The target is the mitochondrial redox protein fmp46 from Sordariomycetes.

Target sequence: MFRFNKGLDIVTVFHKASSPASVRVTNLVKQVSANAQAGATLDQASDHSVQTEPGREPFELNITEDPPTTDQVQTILGYVGSGGIAKVIKGARDEKDALKRFKESKENFLRPLTVDWNKGKAIAGDNESEILKILNAKKSD

Starting binder sequence: SELKEFKREYKEEVKKLKPGSRKEVVKFFKRFEKAAREAEKKGPKDEREFRKAFYPSFIPLLRKMRAFIEEELAAQ

Predicted complex (target, then binder):
């Protein structure tokens, strides 16, 4: 068993249950996960060996209200890039300032935030198209 | 253990590094161990739940370690 080398990609949604935007994002990502799982099952049956458009591979979905660790925040800031930093940490001007603000108060971390740790992508907020884009997924309807 | 087996997969690449660079790799492995301990403290019920708690810390660290090793070897 190689706990450290093998397994599905991990996608985390940093969720805030009291936020309607966060609930919508969580539901969207759950749908993406369910669609990816359904597509994988069909491929294994080999009845669908020819596809015109590839779907997103399966992943493990981690929905959590736990705050990220400081290391995870640093990773997320690198993933979103300079333009996304203020959307991850309230009031932040750059990565260094964002880490300082997070260490001062975990409440400065904004939700919802969606992260694909394996592909190195993250997006803040509730924009459906942006979330689908980082997850390499198609809108089901 | 599984971490010991995982370390073996990097053995040959790490041998090519200067001693100072090897020390940095050792620090990465200590951070992997810490991430595993933090995930275990959450009391995961099965391997799936363990990975969900562990991989958010482990995967980015692994990517950083791989990039560090590649960069150091290229500079030598």
């Amino acid at each position: 068993m190689f706990r450290f080398n093998k397994g599905l990609d991990i996608v985390t949604v940093f969720h805030k249950a009291s936020s309607p935007a966060s609930v919508r994002v969580t539901n969207l990502v759950k749908q993406v996960s369910a669609n990816a799982q359904a597509g994988a099952t069909l491929d294994q049956a080999s009845d669908h060996s020819v596809q015109t458009e590839p779907g997103r591979e399966p992943f493990e979905l981690n929905i959590t209200e736990d705050p990220p660790t400081t290391d995870q925040v640093q990773t997320i800031l690198g993933y979103v890039g300079s333009g996304g930093i203020a959307k991850v940490i309230k009031g932040a001007r750059d990565e260094k300032d964002a880490l300082k603000r997070f260490k001062e108060s975990k409440e400065n971390f904004l939700r919802p935030l969606t992260v694909d740790w394996n592909k190195g992508k993250a997006i803040a907020g509730d924009n459906e198209s942006e979330i689908l884009k980082i997850l390499n997924a198609k809108k089901s309807d | 253990s599984e971490l010991k087996e995982f370390k073996r997969e990097y053995k040959e690449e790490v041998k090519k590094l200067k001693p100072g660079s090897r020390k940095e790799v050792v620090k990465f492995f200590k951070r992997f161990e810490k991430a595993a301990r933090e995930a275990e403290k959450k009391g995961p019920k099965d391997e799936r739940e363990f990975r969900k708690a562990f991989y958010p810390s482990f995967i980015p660290l692994l990517r950083k370690m791989r990039a560090f090793i590649e960069e150091e070897l290229a500079a030598q």

All structures and outcomes here are computed predictions, untested by experiment.

In the starting binder, Arg51 grazes target Lys6, Pro56 rests on target Ile10 and Trp117, and Phe58 meets target Phe4. Would you expect Arg51 to His, Pro56 to Thr and Phe58 to Ile to destabilise the complex?

Prediction: Yes, the complex is likely destabilised. No reliable pose emerges to show why.

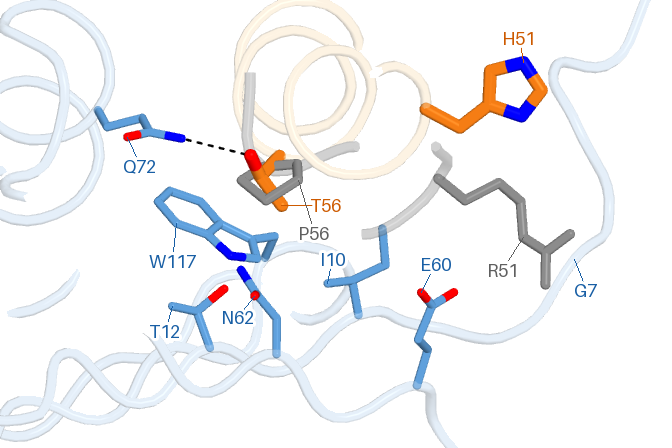
Pro56 to Thr and Arg51 to His near target Ile10 and Trp117, with old side chains gray, new ones orange and target residues blue. These views use one predicted model apiece and draw its polar contacts as dashes; the text follows the consensus of the predictions, so the two can differ.

Binder Phe6 touches target Phe4, and Ser57 hydrogen-bonds to target Gln72. Is binding better after Phe6 to Met and Ser57 to Thr?

Prediction: Better, yes, and both carry forward. Met6 reaches target Phe2 and Phe4, perhaps through its flexibility, while Thr57 keeps the hydrogen bond.

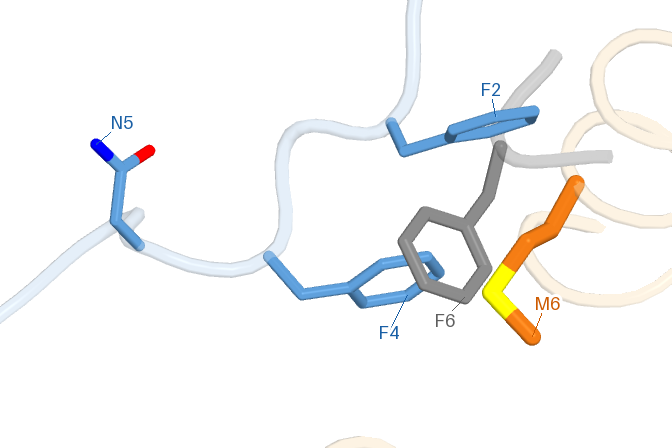
Phe6 to Met beside target Phe2 and Phe4.

Binder Pro56 sits against target Ile10 and Trp117, while Arg63 hydrogen-bonds to the backbone of target Trp117 and Asn118. Do Pro56 to Ser and Arg63 to His improve on the best design so far?

Prediction: No, modelled binding declines sharply. The pose is uncertain, but histidine may lack arginine's reach.

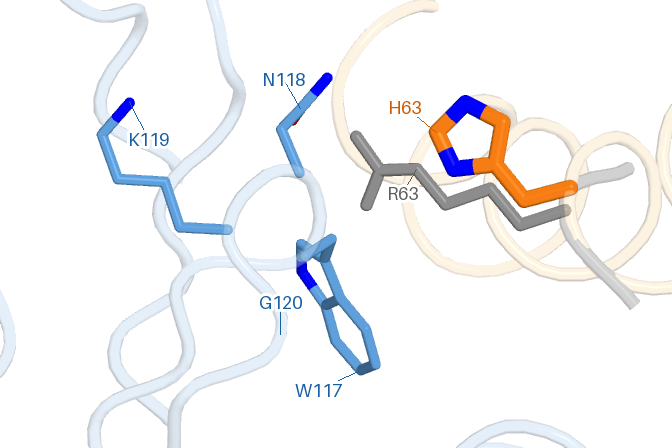
Arg63 to His, overlaid on the earlier pose, near target Trp117 and Asn118.

Binder Tyr10 lies against target Phe2, and Pro60 against target Thr75. Would Tyr10 to Lys and Pro60 to Gln destabilise the complex?

Prediction: Yes, likely severely. No dependable pose forms; polar replacements may suit these packing sites poorly.

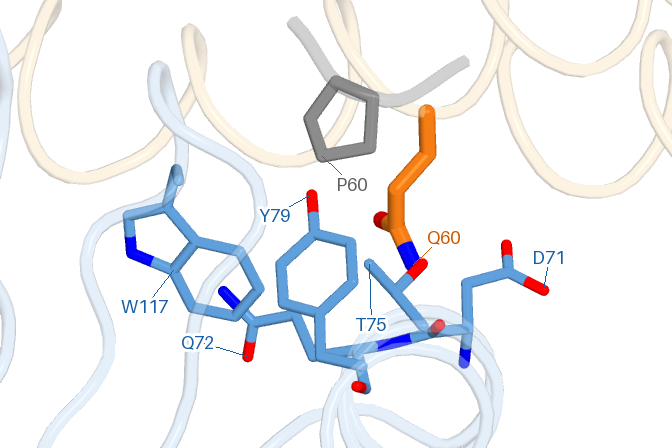
Pro60 to Gln near target Thr75 and Trp117.

Binder Glu2 touches target Phe4, Glu9 contacts target Met1 and Phe2, and Ala53 has no lasting partner. Is binding better after Glu2 to Asp, Glu9 to Tyr and Ala53 to Leu, or not?

Prediction: Better, and all are kept. Asp2 forms a salt bridge with target Lys6, Tyr9 adds a hydrogen bond to the backbone of target Met1, and Leu53 stays unengaged. A firmer hold on the target's N-terminal loop may explain the gain.

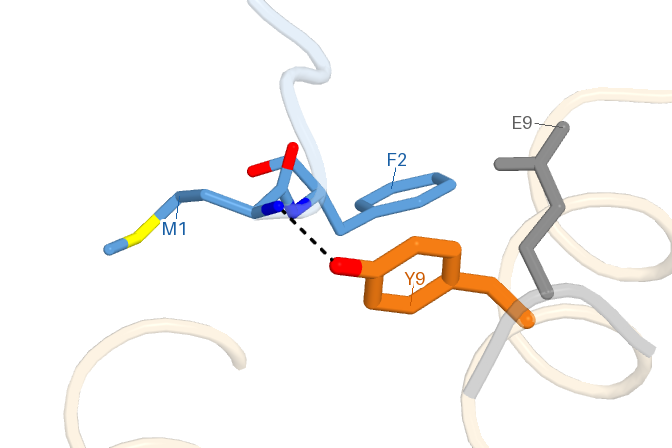
Glu9 to Tyr beside target Met1 and Phe2.

Binder Tyr9 holds target Met1 and Phe2, Lys52 meets target Glu60 and Asn62, and Pro56 covers target Ile10 and Trp117. Can Tyr9 to Met, Lys52 to Leu and Pro56 to Leu beat the best design so far?

Prediction: No, expected binding falls steeply. Without a trustworthy pose, the cause stays open.

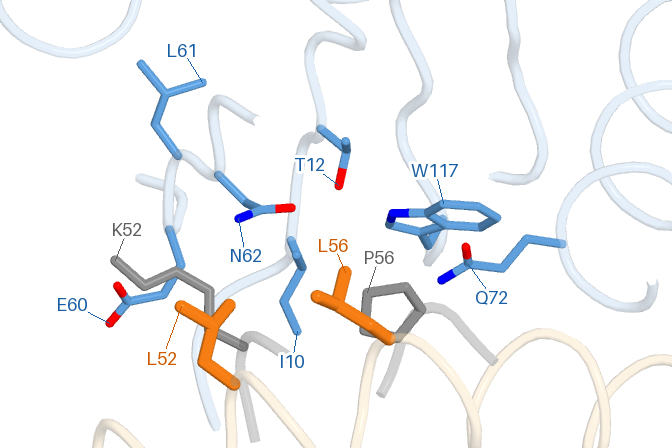
Pro56 to Leu and Lys52 to Leu near target Ile10, Glu60 and Trp117.

Binder Glu5 pairs with target Lys6, Arg51 crowds that same positive charge, and Tyr55 touches target Ile10. Should Glu5 to Gly, Arg51 to Met and Tyr55 to Leu destabilise the complex?

Prediction: Yes, it is likely less stable. Leu55 contacts target Leu8 and Ile10, but the salt bridge disappears. That loss, with glycine loosening the first helix, may outweigh any relief from charge repulsion.

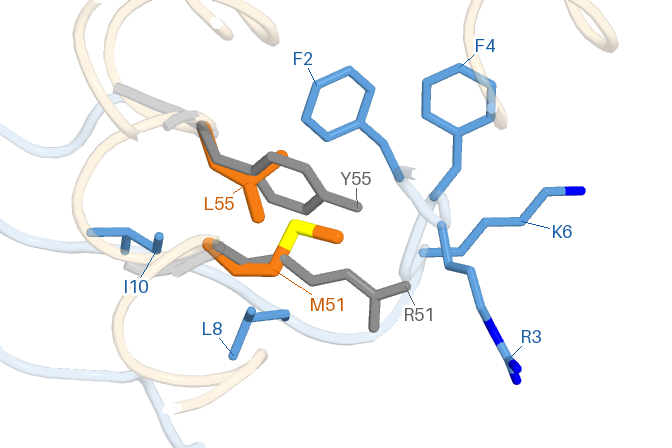
Tyr55 to Leu and Arg51 to Met near target Lys6, Leu8 and Ile10.

Binder Met6 and Tyr9 share target Phe2, and Lys42 pairs with target Asp66. Is binding better after Met6 to Phe, Tyr9 to Glu and Lys42 to Ala?

Prediction: No, it is predicted to be worse. The pose shifts, Phe6 keeps only target Phe4, and Glu9 turns to target Asn5. Releasing target Phe2 and Asp66 plausibly contributes.

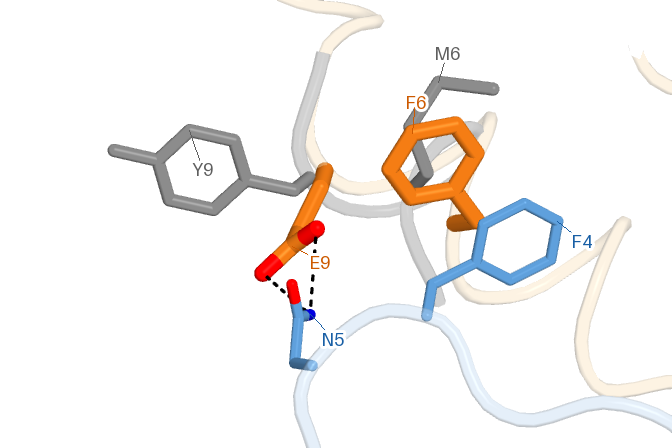
Tyr9 to Glu and Met6 to Phe near target Phe4 and Asn5, with the old binder overlaid on the new pose.

Binder Tyr9 and Arg63 bond to the target's backbone, while Arg31 engages target Asp71 and Gln74. Do Tyr9 to Leu, Arg31 to Tyr and Arg63 to Leu improve on the best design so far?

Prediction: No, computed binding declines greatly. Leu9 still touches target Phe2, but Tyr31 disengages and Leu63 only brushes target Asn118. The lost hydrogen bonds and salt bridge probably matter.

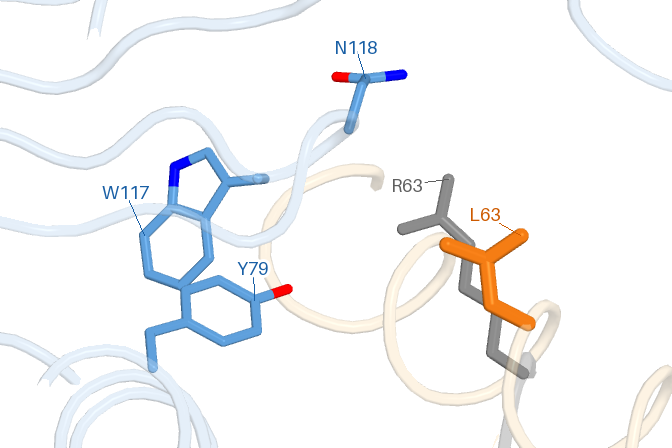
Arg63 to Leu near target Trp117 and Asn118.

Binder Glu13 has no steady partner, and Arg66 skims target Met1 and Phe2. Would you expect Glu13 to Asp and Arg66 to Gly to destabilise the complex?

Prediction: No, it is likely stabilised, and both carry forward. Binder Lys52 regains a hydrogen bond to the backbone of target Leu61, but neither new residue engages the target, so their contacts do not explain the gain.

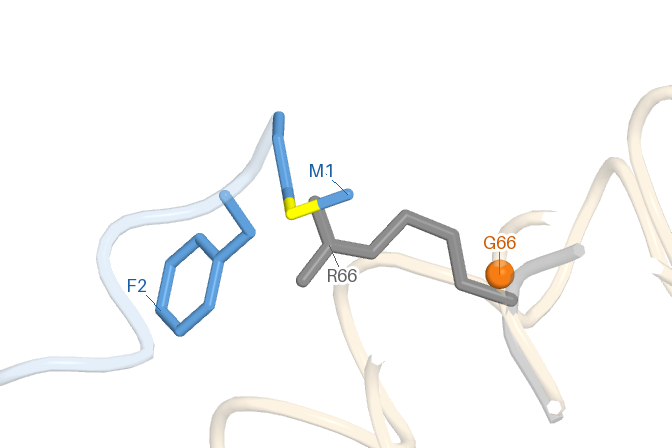
Arg66 to Gly near target Met1 and Phe2.

Binder Met6 now only grazes target Phe2, as Phe58 does target Phe4. Is binding better after Met6 to Leu and Phe58 to Leu?

Prediction: No, modelled binding is worse. Both leucines settle against target Phe4, so added contact does not guarantee improvement.

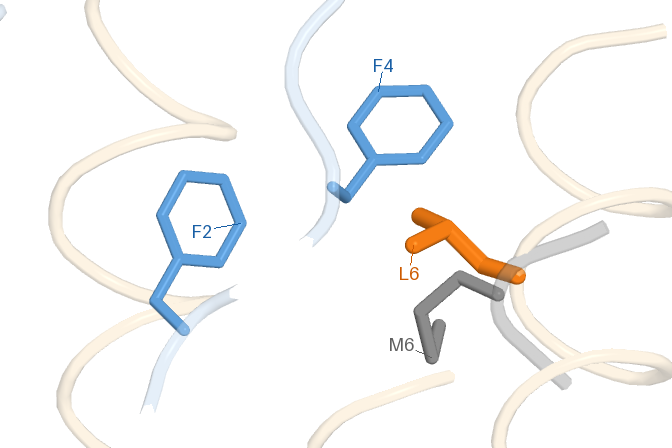
Met6 to Leu beside target Phe2 and Phe4.

Binder Ser21 lacks a regular partner, and Phe58 brushes target Phe4. Can Ser21 to Ala and Phe58 to Leu beat the best design so far?

Prediction: No, expected binding declines, although Leu58 and Met6 both meet target Phe4. Every design replacing Phe58 so far loses ground, suggesting that its ring supports the binder's fold.

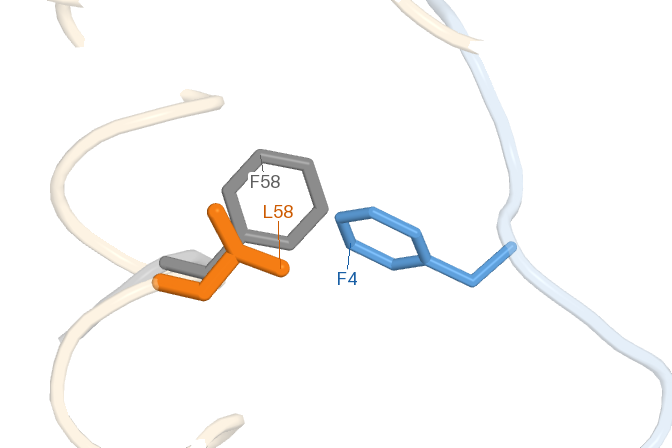
Phe58 to Leu beside target Phe4.

Binder Tyr9 covers target Met1 and Phe2, while Thr57 contacts target Asp71 and Gln72. Would Tyr9 to Glu and Thr57 to Ser destabilise the complex?

Prediction: Yes, that is likely. Glu9 makes a backbone hydrogen bond with target Arg3, and Ser57 keeps only target Gln72. Packing from the ring and the methyl group is probably missed.

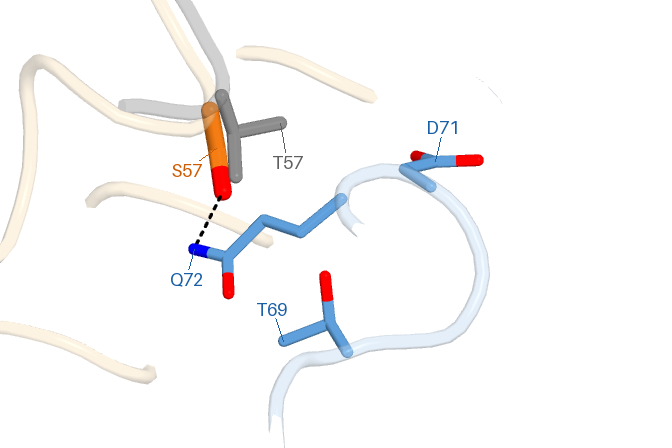
Thr57 to Ser near target Asp71 and Gln72.

Binder Phe50 makes no lasting target contact, while Phe58 and Leu62 skim target Phe4. Is binding better after Phe50 to Lys, Phe58 to Leu and Leu62 to Gly?

Prediction: No, it is predicted to be far worse. Leu58 meets target Phe4, but Lys42 loses target Asp66. Removing hydrophobic bulk may disturb the binder's core.

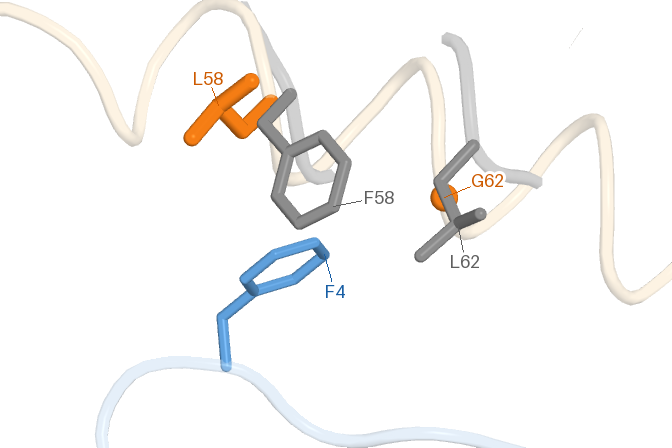
Leu62 to Gly and Phe58 to Leu near target Phe4.

Binder Met6 lightly touches target Phe2, and Phe54 has no steady target partner. Do Met6 to Leu and Phe54 to Asp improve on the best design so far?

Prediction: No, computed binding drops sharply. Leu6 meets target Phe2, but the pose moves and salt bridges to target Asp66 and Glu60 break. Asp54 may put a charge in the binder's core.

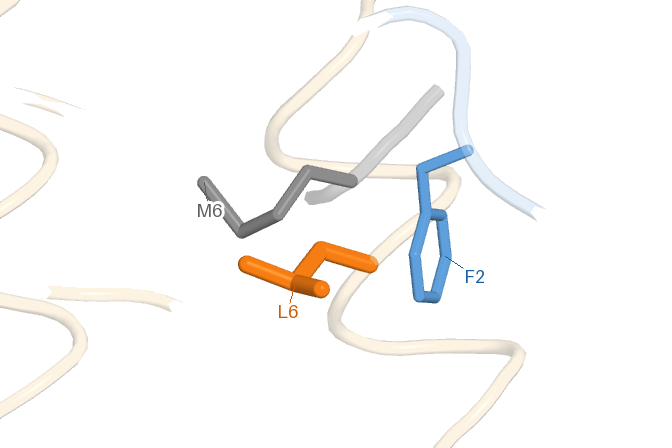
Met6 to Leu beside target Phe2.

Binder Tyr9 rests on target Met1 and Phe2, and Ile59 grazes target Trp117 and Asn118. Should Tyr9 to Glu and Ile59 to Trp destabilise the complex?

Prediction: Yes, likely by a wide margin. Trp59 reaches target Phe2, Ile10 and Asn118, while Glu9 nearly disengages. Binder Arg63 stops packing against target Asn118, perhaps crowded by the larger ring.

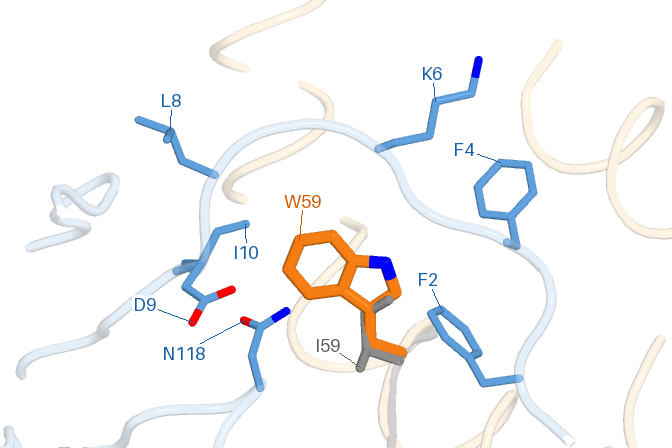
Ile59 to Trp among target Phe2, Ile10 and Asn118.

Binder Tyr10 brushes target Met1, and Tyr55 leans on target Ile10. Is binding better after Tyr10 to Leu and Tyr55 to Gln, or not?

Prediction: No, modelled binding is much worse. Gln55 still touches target Ile10, but Leu10 disengages and Tyr9 loses target Met1. The aromatic rings may help position the target's N-terminal loop.

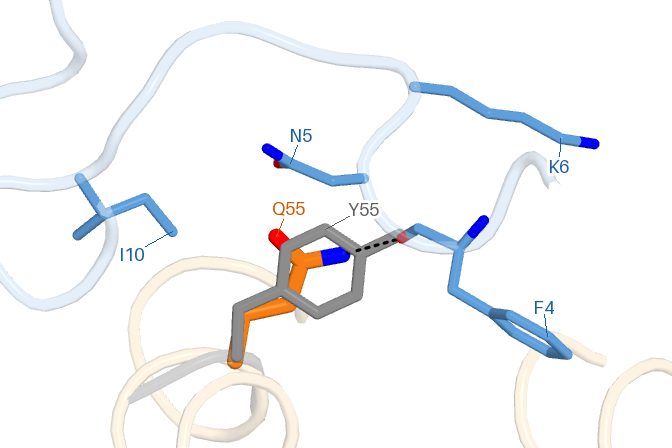
Tyr55 to Gln near target Lys6 and Ile10.

The best design overall carries Glu2 to Asp, Phe6 to Met, Glu9 to Tyr, Glu13 to Asp, Ala53 to Leu, Ser57 to Thr and Arg66 to Gly. It is predicted to bind far better than the start, with a confidently modelled interface.

Final sequence: SDLKEMKRYYKEDVKKLKPGSRKEVVKFFKRFEKAAREAEKKGPKDEREFRKLFYPTFIPLLRKMGAFIEEELAAQ

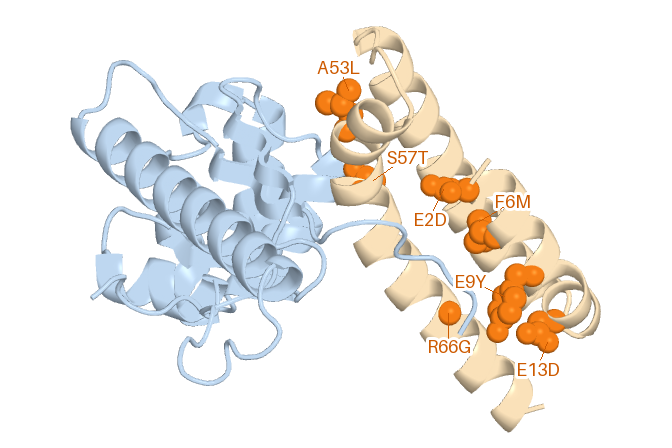
The final complex, with the target pale blue, the binder pale orange and mutated side chains as orange spheres.

What does this target want from a binder? The predictions favor a third helix that packs closely: Tyr55 and Pro56 on target Ile10, Pro56 also on target Trp117, Pro60 on target Thr75, and Thr57 against target Asp71 and Gln72. On the first helix, they favor aromatic Tyr9 against target Met1 and Phe2.

Around this packing, they favor charged side chains: Glu5, Arg31, Lys42 and Arg48 pair with target Lys6, Asp71, Asp66 and Glu60 respectively, while Lys52 and Arg63 bond to the target's backbone.

Because the mutations come in groups, individual credit remains uncertain. Still, the predictions argue against replacing the interface prolines, trading charged contacts for hydrophobic ones, or removing binder Phe50, Phe54 and Phe58, even where these rings hardly meet the target.